# Nanobody mutations at the surface of a YCII-related protein

A tryptophan on a strand of the target, flanked in sequence by a valine and a glycine, marked the site studied here. The target was a YCII-related domain-containing protein from the Terrabacteria group, possibly a single domain of it, and the binder was a 115-residue nanobody. Nothing was tested at the bench: all structures and effects on binding were computed.

Target sequence: MAYFVLKFVPHRPDFPADLSDAESSVMNEHFAYWQKRLKDGVAVVYGPVGDPAGVWGLAVVEVGAHADALALRDGDPVVAGGLGVTEVYPMLNALVR

Starting nanobody: EVQLVESGGGLVQAGESLRLSCAASGSNFLAIEMGWYRQPPGKQREGVAAITFFGKTTYAESVKGRFAISKANAKNTVYLQMNSLRPEDTAVYYCKVVGWSFRYWGQGTQVTVSS

The predicted pose of the binder on its target:
């Protein structure tokens, strides 16, 4: 098993304070998507990061291969819905609970 | 689940002050933005003031210089200091808290300003 960082970067700095109704619907699906991955033990932690340059989303995942992390990226409703882009980085080491 | 509890409303005379507070409880999160909206009698709900996680504030033109928004991050609490109150500030005041995936509204607190 390996650990990966998924960093979702929204297209605009005021996200999600300025969401449209359609974007809000996508964000609800996004929440459910990661809530399930937390319950299944795939996600170690998920949440928004307070960055002065703009809030972005963090997920840390435990999967068998890099391709599995890419599949998690591509399955995320915020990526499929075009609300931003998600960067994927391997963790070179991980200490977990 | 997040619950919002507003307090500090009441009946006051024109020219007096009130301080509203809104505490978010029940969930382990930090708000991206917190704010106050109001609904005057017979009118639509309107924005009053907002503060971002990073401390940027915005105000409706009608309250600039009289109202001040602030927050206490450790308590997940937002405050609205309302000075020099006018009868036209009479409204139900609602707290709004913006999270990553959801928005939360308070149940409202009545502010009544008599002349």
């Amino acid at each position: 098993m390996a650990y990966f960082v998924l960093k979702f970067v929204p297209h605009r700095p005021d996200f999600p304070a300025d969401l449209s109704d359609a974007e809000s619907s996508v964000m609800n699906e996004h929440f459910a998507y990661w809530q399930k991955r937390l319950k299944d033990g795939v996600a170690v932690v998920y949440g928004p990061v307070g960055d002065p340059a703009g809030v972005w989303g963090l997920a840390v995942v435990e999967v068998g291969a890099h391709a599995d992390a890419l599949a998690l990226r591509d399955g995320d409703p915020v990526v499929a819905g075009g609300l931003g882009v998600t960067e994927v980085y391997p963790m070179l080491n991980a200490l977990v609970r | 689940e997040v619950q919002l509890v507003e307090s500090g409303g009441g009946l006051v005379q024109a020219g007096e002050s009130l301080r509203l507070s809104c505490a978010a409880s029940g969930s382990n999160f930090l708000a991206i933005e917190m704010g106050w909206y109001r609904q005057p009698p017979g009118k639509q709900r309107e924005g009053v003031a907002a503060i971002t996680f990073f401390g940027k504030t915005t105000y409706a033109e009608s309250v600039k210089g009289r109202f001040a928004i602030s927050k206490a991050n450790a308590k997940n609490t937002v405050y609205l200091q309302m000075n020099s109150l006018r009868p036209e500030d009479t409204a139900v005041y609602y707290c709004k808290v913006v999270g990553w995936s959801f928005r939360y509204w308070g149940q409202g607190t009545q502010v009544t300003v008599s002349s």

Numbering ran sequentially along each chain, without an antibody scheme. Each step made one mutation in the current lead, initially the starting nanobody, and was compared with that lead.

## The centre of the CDR3 contact

Step 1 introduced W100R. The binder's Trp100 had rested against target Phe8, Phe15, Pro16, Met27, Pro48, Val55, Trp56 and Gly57, and hydrogen-bonded to His30 and Tyr46. Put simply, the mutation was predicted to make the binder hold the target less tightly. No reliable bound arrangement emerged, and the lead was unchanged. Arginine probably suited this largely nonpolar pocket poorly, bringing a charge and lacking the broad indole ring.

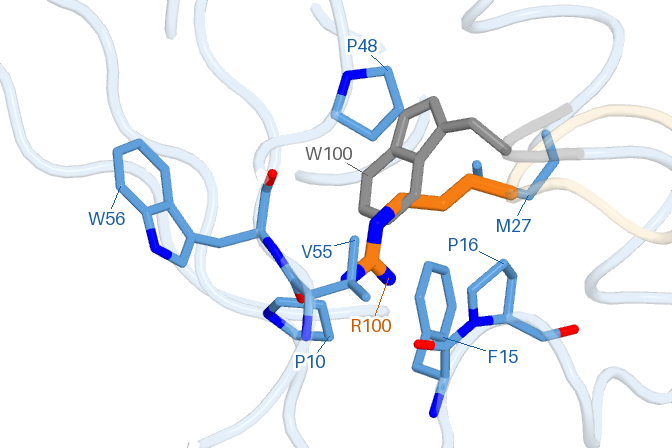
W100R laid onto the earlier pose, with the old side chain in gray, the new one in orange, and target residues including Phe15, Met27 and Trp56 in blue. These views use one predicted model apiece and draw its polar contacts as dashes; some don't hold up in repeat predictions, and the text doesn't count them.

Step 2 made G99H, replacing a glycine that only grazed target Pro16. The variant showed a computed loss in affinity and was set aside. Its placement on the target was uncertain. Histidine may have disturbed the loop beside Trp100, but the contacts offered no explanation.

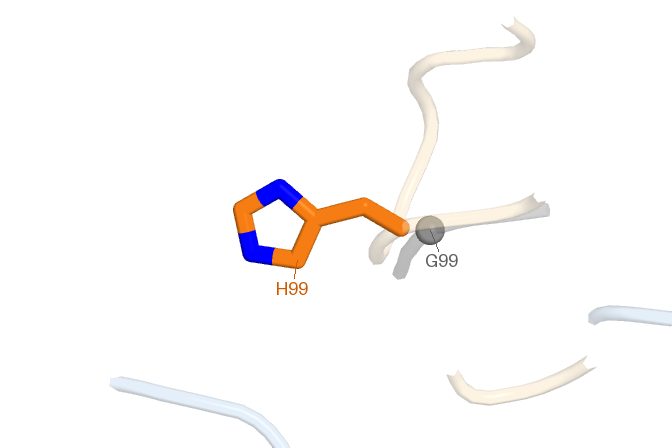
G99H, with no target residue near enough to be drawn.

Step 3 put W100Q into the pocket where the tryptophan had met target Phe15, Met27, Trp56 and their neighbours. With this mutation, predicted binding went down, and it was dropped. The complex could not be modelled with confidence. Glutamine is neutral and can hydrogen-bond, which suggested that the missing ring, beyond arginine's charge, was the difficulty.

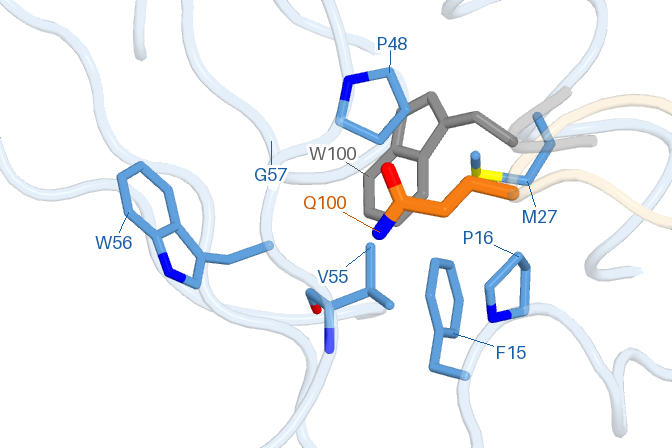
W100Q laid onto the earlier pose, among target Phe15, Met27, Val55 and Trp56.

## The borders of the pocket

Step 4 introduced F54M in CDR2, where the phenylalanine had lain against target loop residues Gly50, Asp51 and Pro52. The binder was expected to hold the target about as before, so the current lead stayed. Met54 kept only Pro52, while the binder's Phe53 gained contacts with target Gly50 and Val55, and its Arg103 lost a hydrogen bond to the target's Pro16 backbone. These changes may have offset each other.

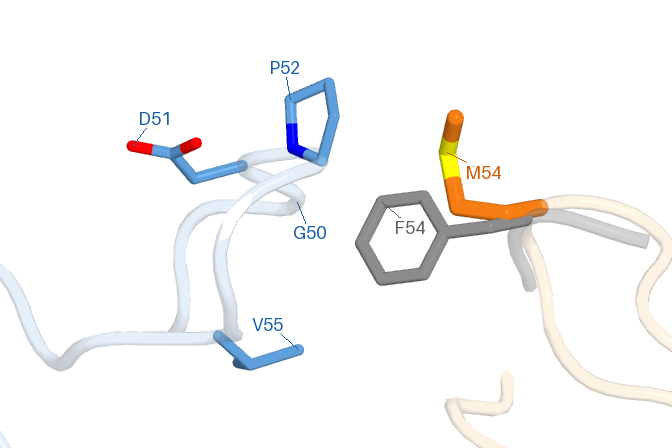
F54M beside target Gly50, Asp51, Pro52 and Val55.

Step 5 made S101G, removing a CDR3 side chain that touched target Phe31. The predicted result was a loss in affinity, and serine was kept. No dependable pose was found. Glycine offered no side chain to the aromatic ring and may also have loosened the loop.

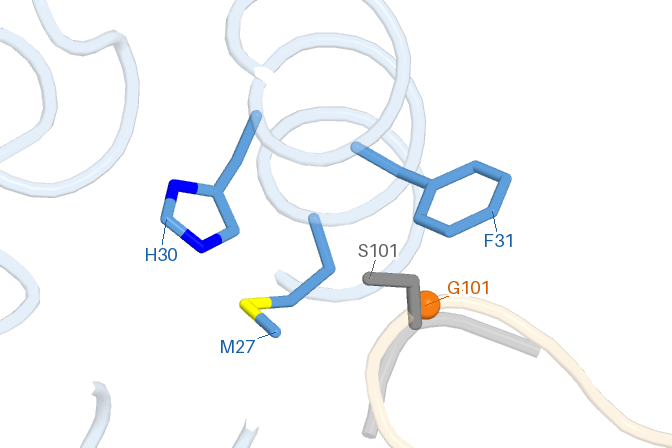
S101G near target Met27, His30 and Phe31.

Step 6 placed I32Y in CDR1, where isoleucine had fitted against target Pro16 and Val55. Modelled binding fell, and the mutation was discarded. The variant had no well-defined position on the target. A long, rigid phenol ring probably could not reproduce isoleucine's compact fit against these nonpolar residues.

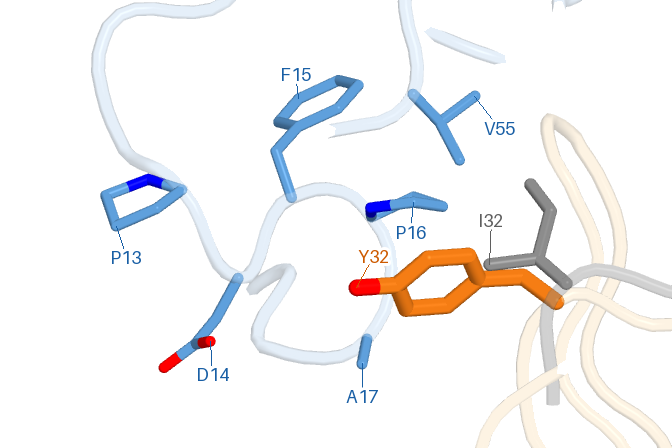
I32Y with target Phe15, Pro16, Ala17 and Val55.

Step 7 introduced F53D at a CDR2 position that had no consistent target contact in the current lead. The mutation was predicted to loosen the binder's hold and was not retained. The bound arrangement was uncertain, and no lost contact accounted for this. The ring may have supported CDR2 or supplied nonpolar surface near the target loop.

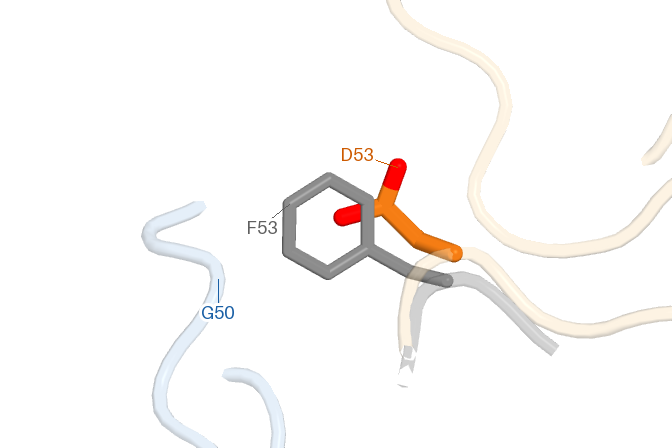
F53D near target Gly50.

Step 8 made F54D, replacing the ring that had covered target Gly50, Asp51 and Pro52. The variant showed a computed gain in affinity and became the current lead. Asp54 only brushed Pro52, the binder's Phe53 now met target Gly50, and Arg103 lost its hydrogen bond to the target's Pro16 backbone. A small, water-compatible side chain may have let Phe53 settle against the loop. Methionine had also brought Phe53 into contact without a gain, however, so this was at best a partial explanation.

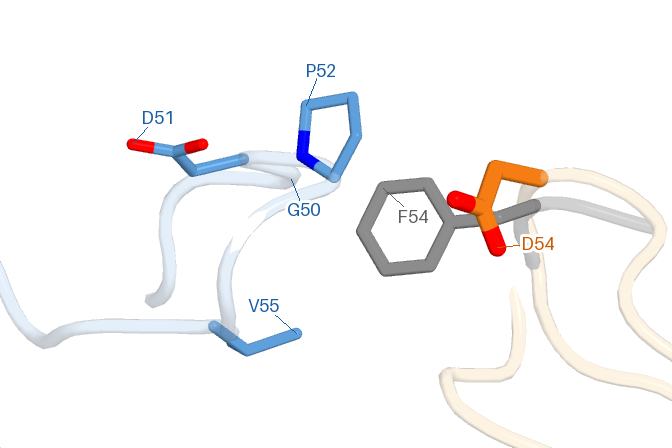
F54D beside target Gly50, Asp51, Pro52 and Val55.

## CDR3 and its neighbouring loops

Step 9 introduced E33D, shortening a CDR1 glutamate that made only glancing contact with target Ala17. Predicted binding dropped sharply, and the F54D lead stood. No reliable pose remained. Since the charge was preserved, side-chain reach or a role within the nanobody may have mattered; the faint contact did not explain so large an effect.

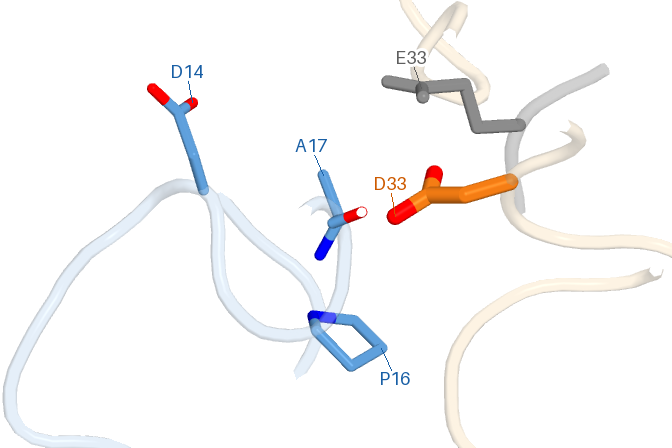
E33D near target Asp14, Pro16 and Ala17.

Step 10 made S101R at the serine adjoining target Phe31. The binder was predicted to hold the target far less tightly, and the mutation was rejected. The variant could not be placed with confidence. A long, positively charged side chain was probably a poor match for this patch of helix.

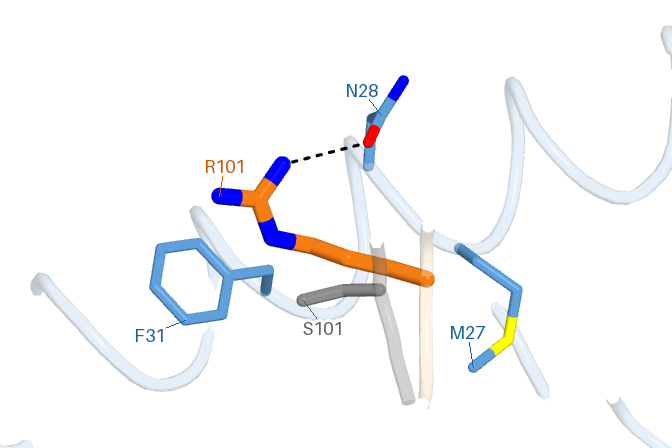
S101R near target Met27, Asn28 and Phe31.

Step 11 introduced T58D at a CDR2 threonine with no lasting target contact. Computed affinity was essentially unchanged, and the current lead was kept. Asp58 likewise made no stable contact, consistent with a position outside the interface that could accept a charge.

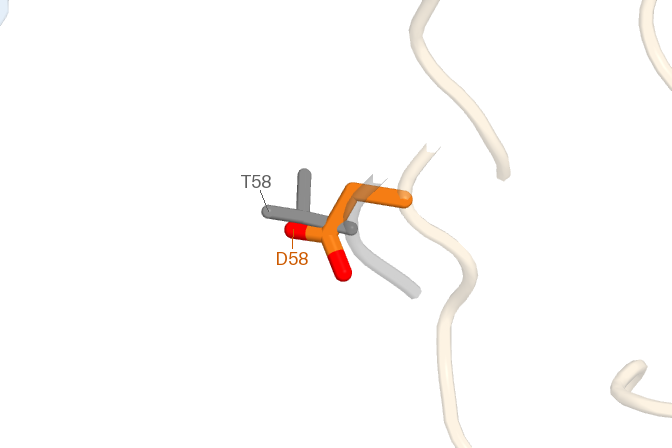
T58D, with no target residue within drawing range.

Step 12 made W100V, replacing the indole that had spanned the target pocket from Phe15 to Trp56. Predicted binding went down steeply, and tryptophan stayed. No trustworthy complex was obtained. Valine is nonpolar but small and has no side-chain hydrogen-bonding group, so the pocket appeared to need size and shape as well as hydrophobicity.

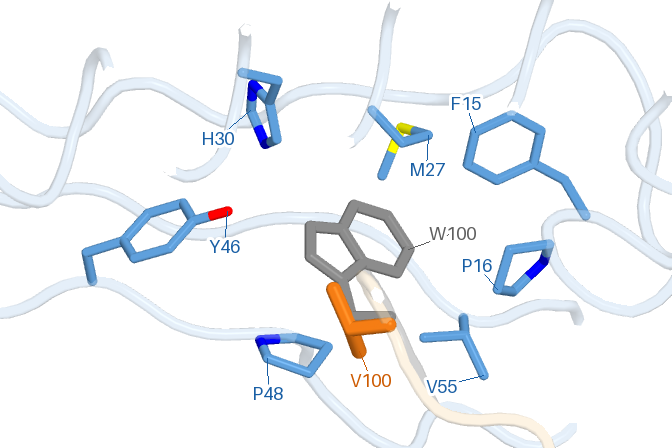
W100V laid onto the earlier pose, among target Phe15, Met27, His30 and Tyr46.

Step 13 introduced G99I at the glycine that skimmed target Pro16. The binder was expected to hold about as tightly as before, and the mutation was not carried forward. Ile99 had no persistent target contact, although the binder's Phe102 now reached target Phe31. Bulk alone therefore seemed unlikely to explain the earlier histidine result, though the two were tested in different leads.

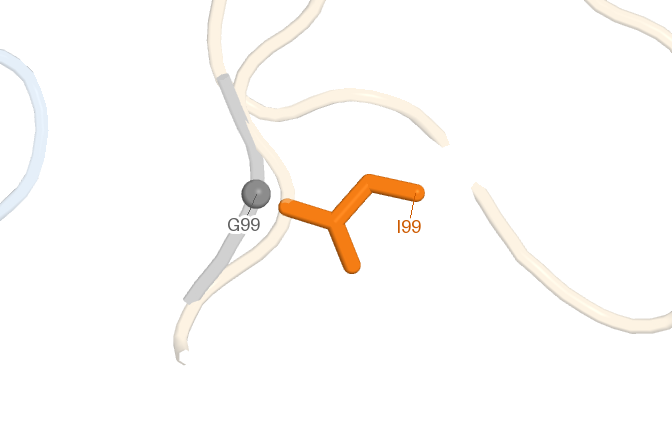
G99I, with no target residue close enough to appear.

Step 14 made I32L, exchanging the isoleucine against target Pro16 and Val55 for its isomer. The variant showed a large predicted loss in affinity and was abandoned. Its pose was unresolved. Leucine has the same size but branches farther from the backbone, so this result, together with tyrosine's, pointed to a need for isoleucine's particular shape.

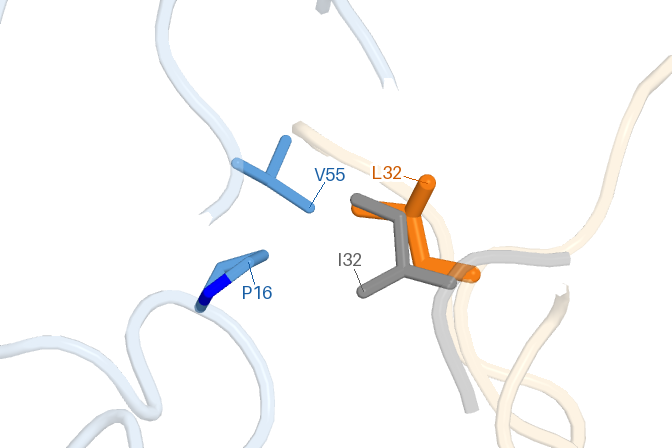
I32L beside target Pro16 and Val55.

## The target's loop and helical edge

Step 15 introduced F53S, at a phenylalanine that in the current lead lay against target Gly50 and Val55. Modelled binding declined greatly, and the lead was unchanged. No convincing bound arrangement was found. Like aspartate, serine is small and polar, and probably could not replace the ring's flat surface.

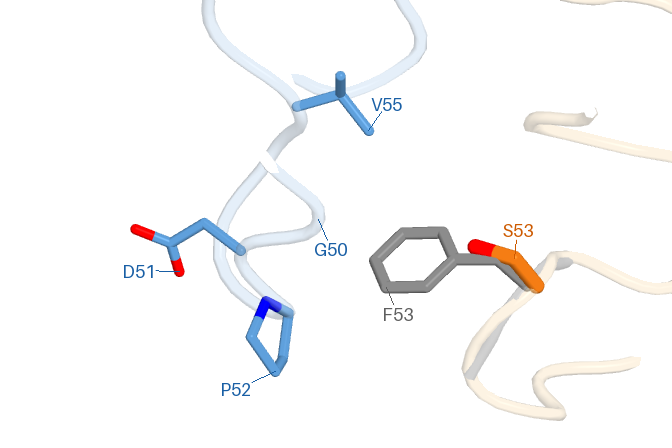
F53S laid onto the earlier pose, beside target Gly50, Asp51, Pro52 and Val55.

Step 16 made R103Q in CDR3. In the current lead, the arginine had formed a salt bridge with target Asp21 and a hydrogen bond to the Leu19 backbone. The mutation was predicted to tighten the binder's hold, and the variant, carrying F54D and R103Q, became the lead. Gln103 hydrogen-bonded to the target's Pro16 backbone, and the binder's Phe102 gained contacts with target Asn28 and Phe31. The shorter amide may have seated CDR3 more closely, outweighing a salt bridge that, if exposed to water, would have contributed little.

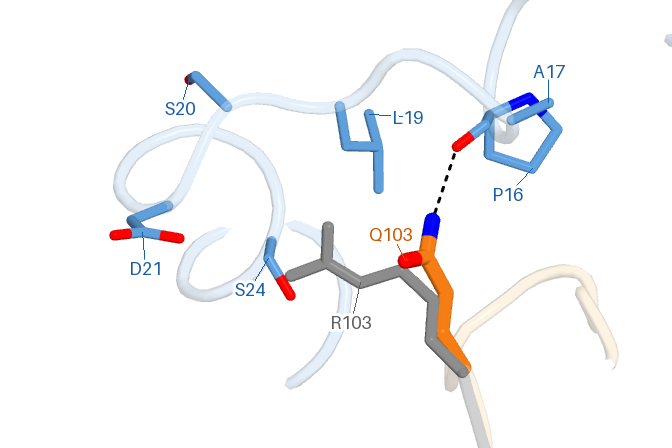
R103Q near target Pro16, Ala17, Leu19 and Asp21.

Step 17 introduced F53I, where the ring now covered target Gly50, Asp51 and Val55. Computed affinity suffered a large loss, and phenylalanine was retained. The variant had no credible pose. Since a branched hydrocarbon also failed to substitute, the flat aromatic shape was probably important.

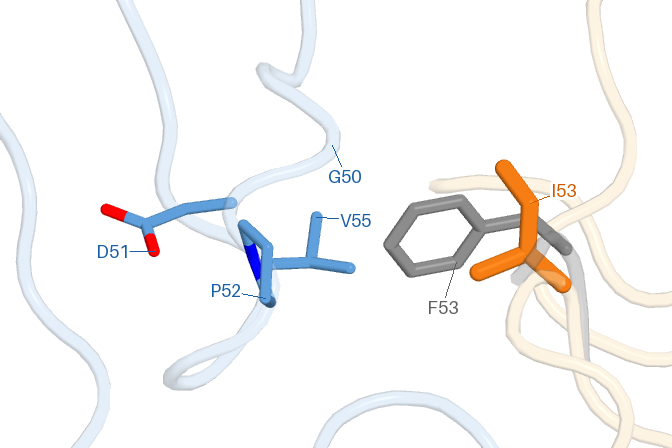
F53I beside target Gly50, Asp51, Pro52 and Val55.

Step 18 made S101F, replacing the serine that touched target Phe31. Predicted binding went up, and the mutation was adopted. Phe101 nestled against target His30, Phe31 and Tyr46. The binder's Gln103 added a hydrogen bond to the target's Ala17 backbone, while Trp100 lost its bond to target His30. A neutral ring plausibly complemented this aromatic cluster in a way that neither glycine nor arginine could.

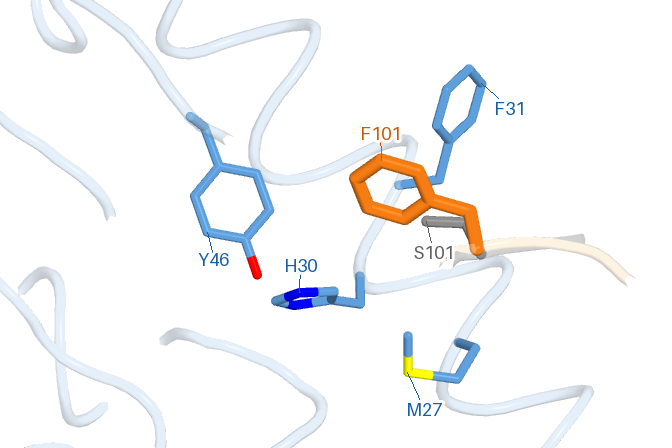
S101F among target Met27, His30, Phe31 and Tyr46.

## The assembled interface

The best design combined F54D, R103Q and S101F. It was predicted to bind far better than the starting nanobody, and its interface was modelled with confidence.

Final nanobody: EVQLVESGGGLVQAGESLRLSCAASGSNFLAIEMGWYRQPPGKQREGVAAITFDGKTTYAESVKGRFAISKANAKNTVYLQMNSLRPEDTAVYYCKVVGWFFQYWGQGTQVTVSS

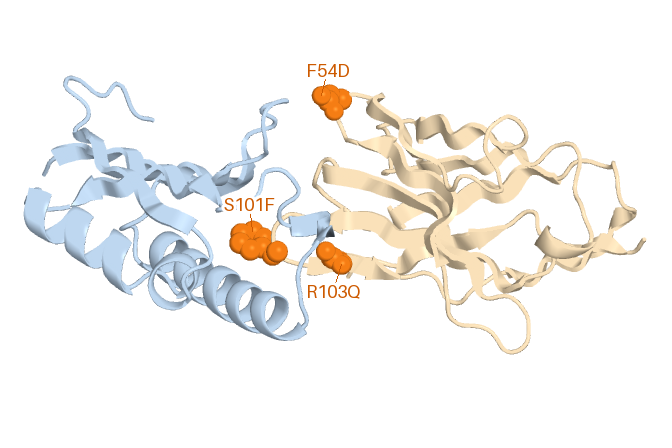
The whole final complex, with the target in pale blue, the binder in pale orange, and side chains that differ from the start as orange spheres.

The predictions favored an interface centred on the binder's Trp100, filling the target's nonpolar pocket and hydrogen-bonding to its Tyr46. Around it they favored isoleucine at binder position 32 against target Pro16 and Val55, phenylalanine at 53 along the target's Gly50 to Val55 loop, and phenylalanine at 101 against target His30, Phe31 and Tyr46. A neutral amide at 103 suited the target backbone at Pro16 and Ala17. The binder's Val98 also met target Pro16 and Ala17, and its Phe102 met target Phe31, although neither was mutated.

Elsewhere on the binder, the predictions preferred aspartate at 54 and glutamate at 33 despite their slight contacts, and tolerated Asp58 and Ile99. They argued against replacing Trp100 or Phe53 with non-aromatic residues, placing glycine or arginine at 101 or histidine at 99, and assuming that conservative exchanges such as I32L or E33D would be harmless.